# Fitting a minibinder to prefoldin subunit 5

How can a small protein cover hydrophobic side chains without stranding the polar groups beside them? That was the problem posed by this site on prefoldin subunit 5 from Trebouxiophyceae, where helices and a neighboring loop mixed leucine, isoleucine and valine with glutamine, glutamate and lysine. All structures and binding effects described here were inferred by computation, not observed in experiments.

Target sequence: MTSKEPQTVDLKTVEPQQLMGLRDQLEGEMQNLSASATALQSAAGQFGSSGRAIERLAHQESGQPMLMPLTSSLYVPATLDSASNVLIDIGASYYVERSPADGTDYCKRKVNMLKDQLDQIGQVMREKQRIMQQVTAVLQQKLAAQQRAQQS

Starting binder, 64 residues: SFLAAVLAQGYTPAEQKRVLKEGIEEKQRELAEMMESGKADIEDLARTIRDLTEAQPYYILNFN

The predicted pose of the binder on its target:
Amino acid sequence: MTSKEPQTVDLKTVEPQQLMGLRDQLEGEMQNLSASATALQSAAGQFGSSGRAIERLAHQESGQPMLMPLTSSLYVPATLDSASNVLIDIGASYYVERSPADGTDYCKRKVNMLKDQLDQIGQVMREKQRIMQQVTAVLQQKLAAQQRAQQS
Amino acid sequence: SFLAAVLAQGYTPAEQKRVLKEGIEEKQRELAEMMESGKADIEDLARTIRDLTEAQPYYILNFN
């Protein structure tokens, strides 16, 4: 068991190099959070698009006429077979056959979950930004004071 | 790091979720106190910020 007496200092008395290190750490962490938010936004877009596609398929009636290409210049009348079931990727290469209504609902739940995660990441980012602003302000004050002392 | 230590413990997913949530909440309180007071060991401040930045996204993405 290791015991250490706390060393609490006023942030305004900390050496500028330590504040620069903290600022650089915060900048890197903000970039990582931004990358996570971008990935979640992309995933939400993909599930949103999938849900809309399933919805369009479900509105097509079984037997609805369409043209099926035989060659680049020749089409034959055909019918869309069944649009009654879709396969849903539930992770780890497992798929589950579900009705279009269930597939649409799954995609909607995923979008809502991703939006909630985005909101939580956004809150973390705003908290870090406030800390970054405080650190930067103190650092600029210290650098200005240091520069005045050197010019004297 | 806090996240690395939790992952190394061999917890079940339910235990891991609970330990991460409780630890994140404690570190959030500590960070708020350091920033409001303006008095902190700079190494403790840097460590707390790093621990939260690693653990919060992990928790959000894996247990929320």

A script chose the mutations. Each mutant was built from, and compared with, the working design, meaning the best binder up to that point.

## 1. Mutant I42E

Ile42, in the binder's third helix, rested against the target's Val14 and Gln18. For the binder carrying I42E, predicted association was strongly disfavored relative to the working design. No reliable binding pose emerged, and the mutation was dropped. A carboxylate is costly to strip of water and probably suited this partly hydrophobic patch poorly.

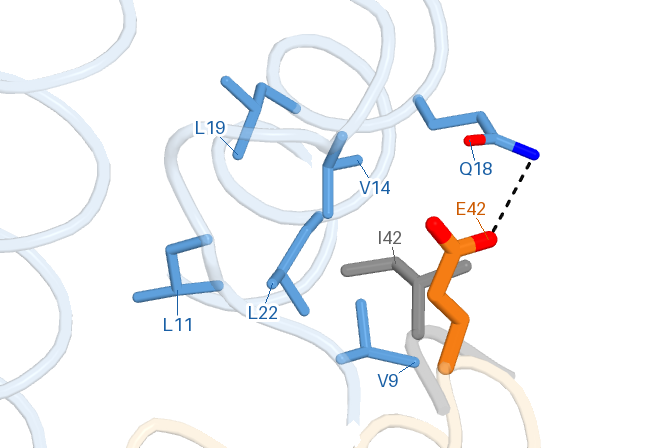
I42E, with the old side chain in gray, the new one in orange, and target residues including Val14 and Gln18 in blue. Only one of the repeated predictions is pictured each time, with dashes for its possible hydrogen bonds; only those that persist from model to model count as bonds in the text.

## 2. Mutant T53L

Thr53, midway along the same helix, lay against the target's Glu29 and Lys128 and hydrogen-bonded to both. T53L greatly weakened predicted affinity, so threonine stayed. The mutant could not be placed with confidence. Leucine is larger and has no hydroxyl, so crowding or lost hydrogen bonds may have been responsible.

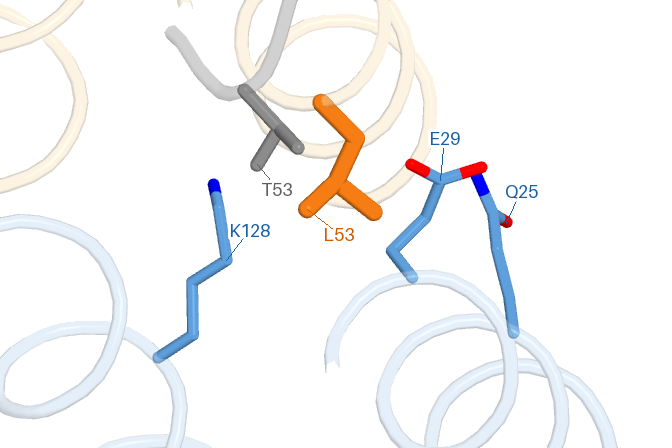
T53L beside the target's Gln25, Glu29 and Lys128.

## 3. Mutant R50Q/T53N

Arg50, also in helix 3, only grazed the target's Gln25 and Glu29, while the binder's Thr53 bridged target residues Glu29 and Lys128. The binder was modified through R50Q/T53N, and its computed affinity fell. The pair gave no dependable pose and was discarded. Asparagine, though polar, may not have reproduced threonine's geometry, but its effect could not be separated from that of R50Q.

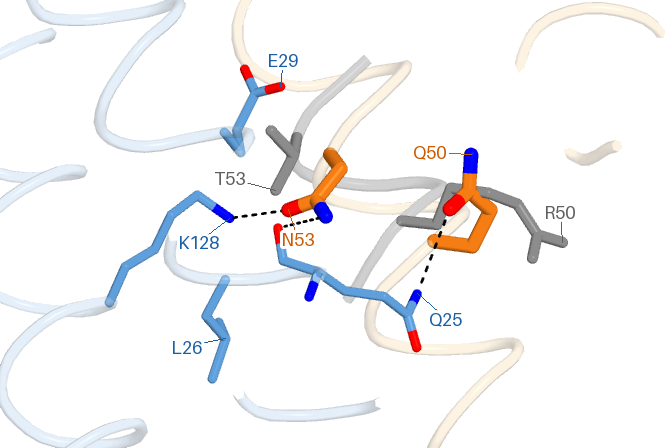
R50Q/T53N with the target's Gln25, Leu26, Glu29 and Lys128.

## 4. Mutant Q56M

Gln56 in helix 3 leaned on the target's Val124. With Q56M, modelled association was much less favorable than for the working design, and glutamine was retained. Methionine might seem a natural partner for valine, yet no trustworthy pose was found. The original contact did not explain the loss.

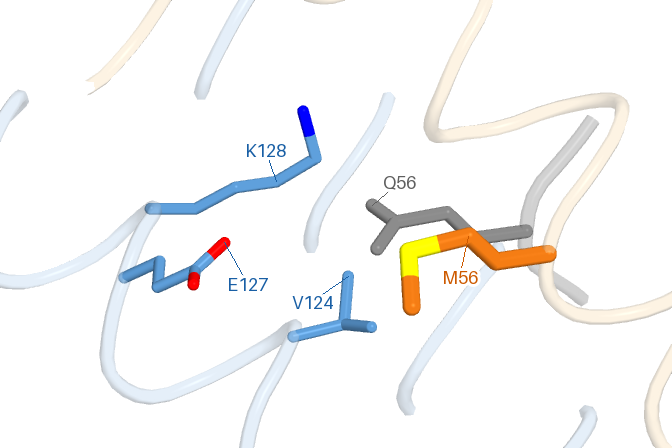
Q56M near the target's Val124, Glu127 and Lys128.

## 5. Mutant A40V

Ala40, in the loop before helix 3, shared a backbone-to-backbone hydrogen bond with the target's Val9. A40V greatly improved predicted affinity, and this mutant became the working design. Val40 preserved the bond and also reached the target's Leu11. Its added methyl groups probably buried hydrophobic surface at a spot already aligned by the backbone pairing.

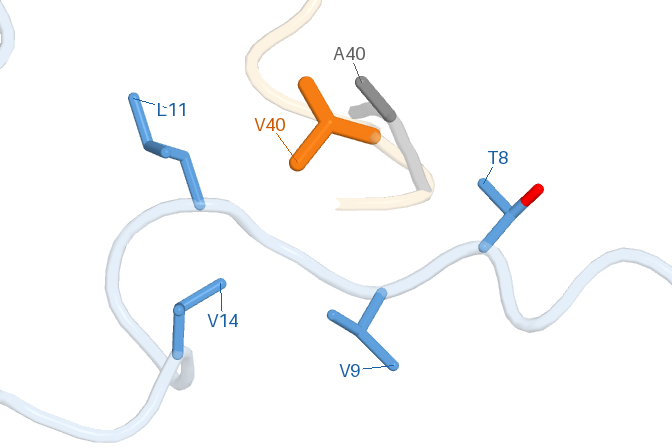
A40V alongside the target's Thr8, Val9, Leu11 and Val14.

## 6. Mutant L20I/R50S

Leu20 in helix 2 had no lasting contact with the target, and Arg50 brushed target residues Gln25 and Glu29. Once L20I/R50S was introduced, expected affinity fell, and neither mutation was kept. Ile20 still lacked a steady partner, and Ser50 made the same faint contacts as arginine, so the interface offered no clear explanation.

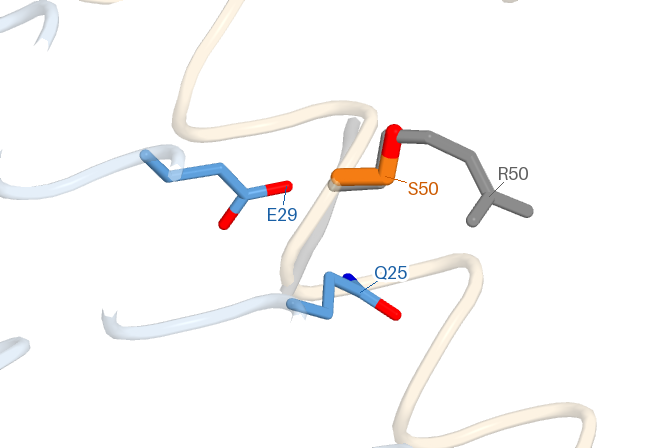
R50S next to the target's Gln25 and Glu29.

## 7. Mutant D41W/A46N

The binder's loop residue Asp41 sat against the target's Gln7 and hydrogen-bonded to its backbone. In helix 3, the backbone of Ala46 bonded to the target's Gln25. For the binder carrying D41W/A46N, computed association was heavily disfavored, and the pair was rejected. No convincing pose remained. Both replacements added bulk and might have disturbed these polar contacts, although neither was tested alone.

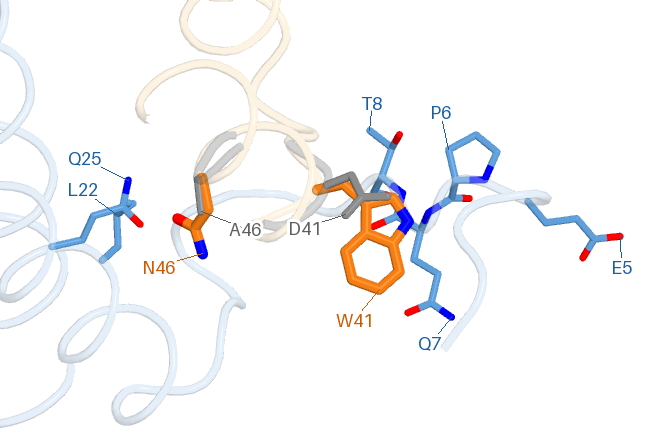
D41W/A46N laid onto the earlier design's pose, with target residues including Pro6, Gln7 and Gln25.

## 8. Mutant K39Y/I49Q

In the working design, loop residue Lys39 only skimmed the target's Thr8, Val9 and Asp10. Ile49 in helix 3 pressed against the target's Leu26 and Lys128. K39Y/I49Q improved modelled affinity, and both mutations joined A40V in the working design.

Tyr39 settled against the target's Val9 and Asp10. Gln49 maintained contact with target Leu26 and hydrogen-bonded to target Lys128, to which the binder's Thr53 also regained a hydrogen bond. Glutamine plausibly suited this mixed surface, offering methylene groups to leucine and an amide oxygen to lysine. This mutant alone could not assign credit to either change.

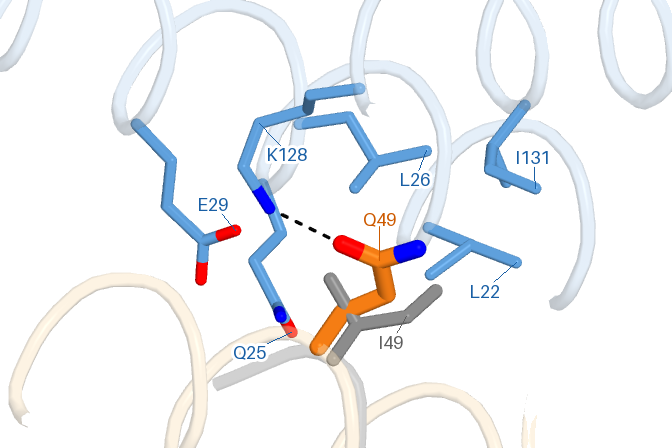
I49Q among target residues including Leu26, Glu29 and Lys128.

## 9. Mutant T53R/L61M

Thr53 now touched the target's Leu33 as well as bonding to its Glu29 and Lys128. Leu61, late in helix 3, met the target's Leu40. When the binder was modified through T53R/L61M, its predicted affinity fell sharply. The mutant had no reliable pose and was set aside. A long, positive arginine beside the target's Lys128 was a plausible cause, though Met61 may have contributed.

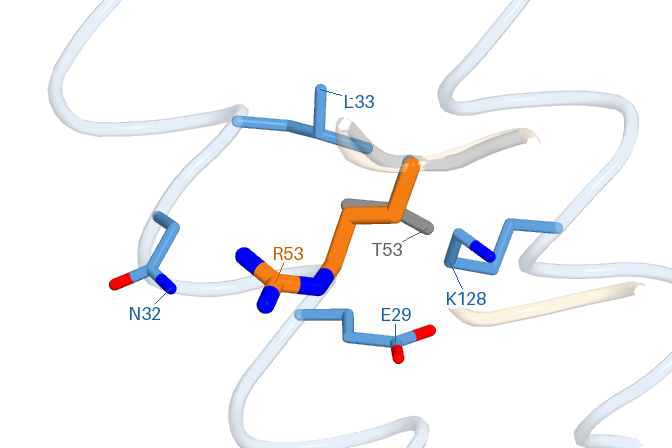
T53R laid onto the earlier design's pose, near the target's Glu29, Asn32, Leu33 and Lys128.

## 10. Mutant P57L

Pro57 in helix 3 contacted the target's Ile121. For the P57L binder, predicted association was disfavored relative to the working design, so proline remained. Leu57 reached the target's Leu33 and Ser36 as well as Ile121, and the binder's Gln49 gained contact with target Ile131. These additions did not account for the decline. Replacing proline may have altered the shape of the helix and how it was seated.

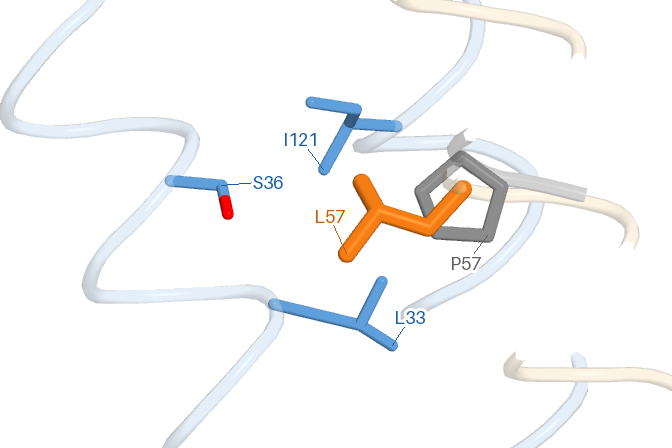
P57L with the target's Leu33, Ser36 and Ile121.

## 11. Mutant Y39K

Tyr39 lay against the target's Val9 and Asp10, and Y39K restored the starting lysine. This left computed affinity about as it was, and the working design kept tyrosine. Lys39 made only glancing contact with the target's Thr8, Val9 and Asp10. The ring's closer fit apparently added little, which pointed to I49Q as the main source of the gain in mutant 8.

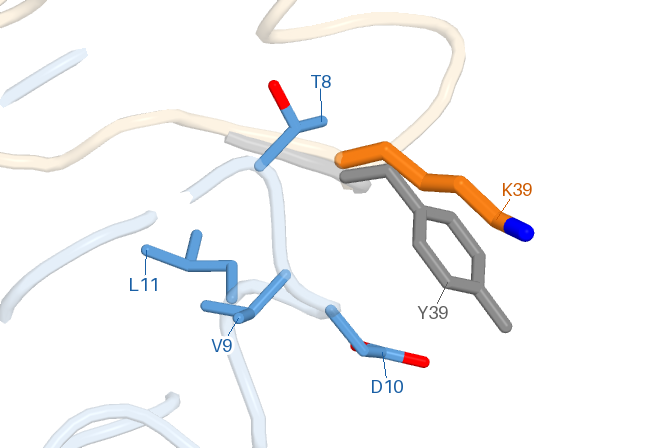
Y39K beside the target's Thr8, Val9, Asp10 and Leu11.

## 12. Mutant Q49I

Gln49 touched the target's Leu26 and hydrogen-bonded to its Lys128. Q49I returned this position to isoleucine, and modelled affinity dropped steeply, so glutamine stayed. Ile49 contacted the same residues but could not form the hydrogen bond. Together with the previous mutant, this isolated Gln49 as the valuable change in this background, probably because it gave the lysine a polar partner.

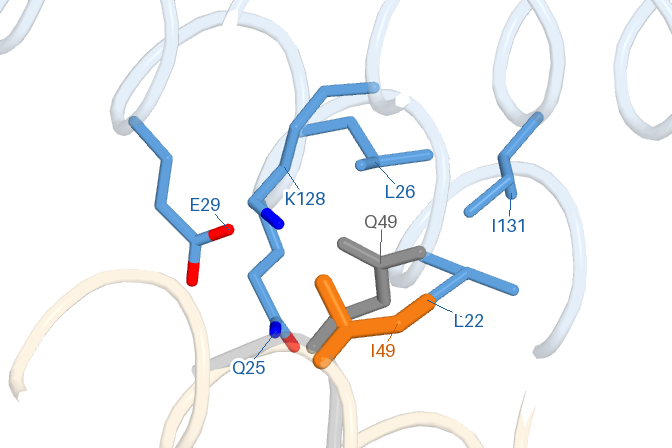
Q49I facing target residues including Leu26 and Lys128.

## 13. Mutant Q49I/P57L

This pair replaced Gln49, which engaged the target's Leu26 and Lys128, and Pro57, which met the target's Ile121. For the binder carrying Q49I/P57L, expected association was on par with the working design, which was left unchanged.

Ile49 rested on the target's Lys128, and Leu57 on its Leu33 and Ile121. The binder's Tyr39 lost contact with target Val9, and its Asn64 lost a hydrogen bond to target Gln120. These contacts did not explain why two individually harmful mutations were tolerated together. Perhaps the helix sat differently without proline and depended less on Gln49.

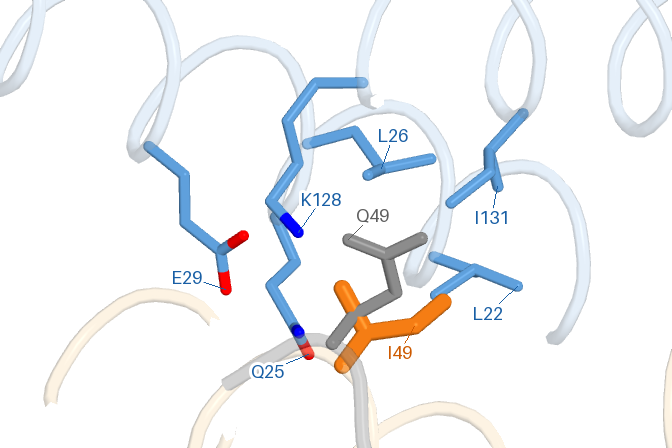
Q49I in the double mutant, with target residues including Leu26, Lys128 and Ile131.

## 14. Mutant I42P/I60W

Ile42 met the target's Val14 and Gln18. Toward the other end of helix 3, Ile60 nestled against the target's Gln117, Gln120 and Ile121, with a backbone hydrogen bond to Gln117. I42P/I60W severely weakened predicted affinity and was not carried forward. No credible pose was obtained. Proline may have covered less of the hydrophobic patch, tryptophan may have been too large, or both.

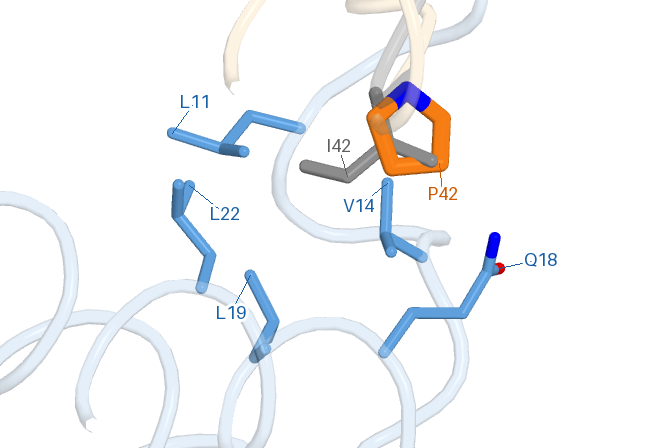
I42P laid onto the earlier design's pose, with target residues including Val14 and Gln18.

## 15. Mutant Q9A

Gln9, in the binder's first helix, had no persistent contact with the target. With Q9A in place, computed affinity held roughly steady, and the mutation was not adopted. Ala9 likewise found no partner, suggesting that this position contributed little to the interface.

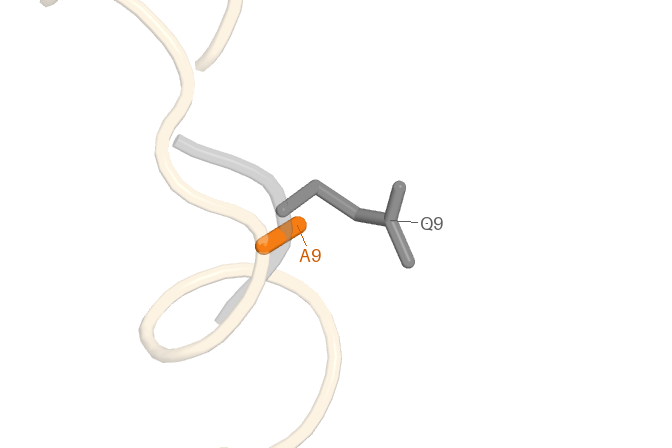
Q9A, with no target residue close enough to be drawn.

## 16. Mutant Y39D/R50S

Tyr39 contacted the target's Val9 and Asp10, and Arg50 by now hydrogen-bonded to the target's Gln25. For the binder carrying Y39D/R50S, modelled association was strongly disfavored, and the working design stood.

Asp39 made no stable contact, Ser50 only brushed the target's Gln25 and Glu29, and the binder's Asp41 no longer lay against target Gln7. Repulsion between Asp39 and the target's Asp10 could explain why lysine was tolerated here while this mutant suffered. Loss of the arginine's hydrogen bond was another possible cause.

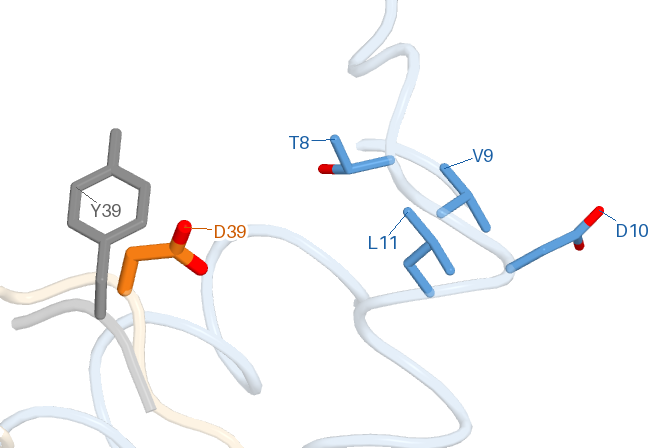
Y39D near the target's Thr8, Val9, Asp10 and Leu11.

## The resulting design

The best design was mutant 8, carrying K39Y/A40V/I49Q relative to the start. Its predicted binding was far better than the starting binder's, and its interface was modelled with confidence.

Final sequence: SFLAAVLAQGYTPAEQKRVLKEGIEEKQRELAEMMESGYVDIEDLARTQRDLTEAQPYYILNFN

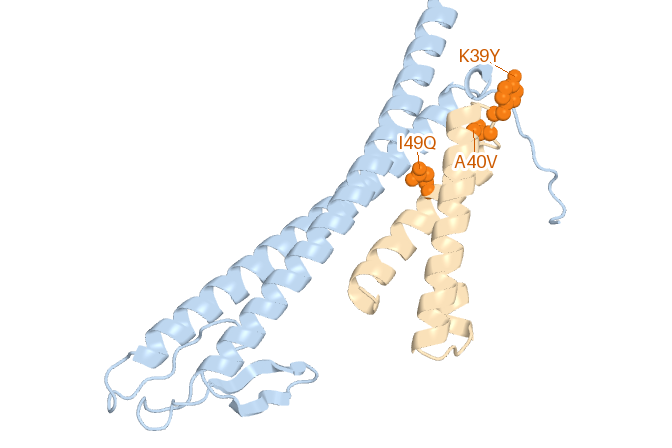
The whole final complex, with the target in pale blue, the binder in pale orange, and the side chains changed by K39Y/A40V/I49Q as orange spheres.

## What the target wanted from a binder

The predictions favored a binder whose third helix lay along the target's helices while the preceding loop paired, through the backbones of Gly38 and Val40, with the target's Leu11 and Val9. Valine was preferred to alanine at binder position 40, whereas position 39 accepted tyrosine or lysine.

Near the target's Glu29 and Lys128, they favored neutral hydrogen-bonding side chains: Thr53 and, with Pro57 present, Gln49. Elsewhere on the binder, they favored hydrophobic Ile42 and polar Gln56. Asp41, Ala46, Arg50, Ile60 and Leu61 appeared worth keeping, although they were changed only in pairs. The binder's Leu31 and Met35 covered target Ile131 but were never varied.

The changes to avoid, by these predictions, were a negative charge at 42, leucine at 53, methionine at 56, and either Q49I or P57L alone. With less certainty, the same held for other larger residues at 53, aspartate at 39, proline at 42, shorter residues at 50, and added bulk at 41, 46 or 60. Extra contact did not guarantee better predicted binding, and the favored design combined hydrophobic packing with polar partners for the target's charged groups.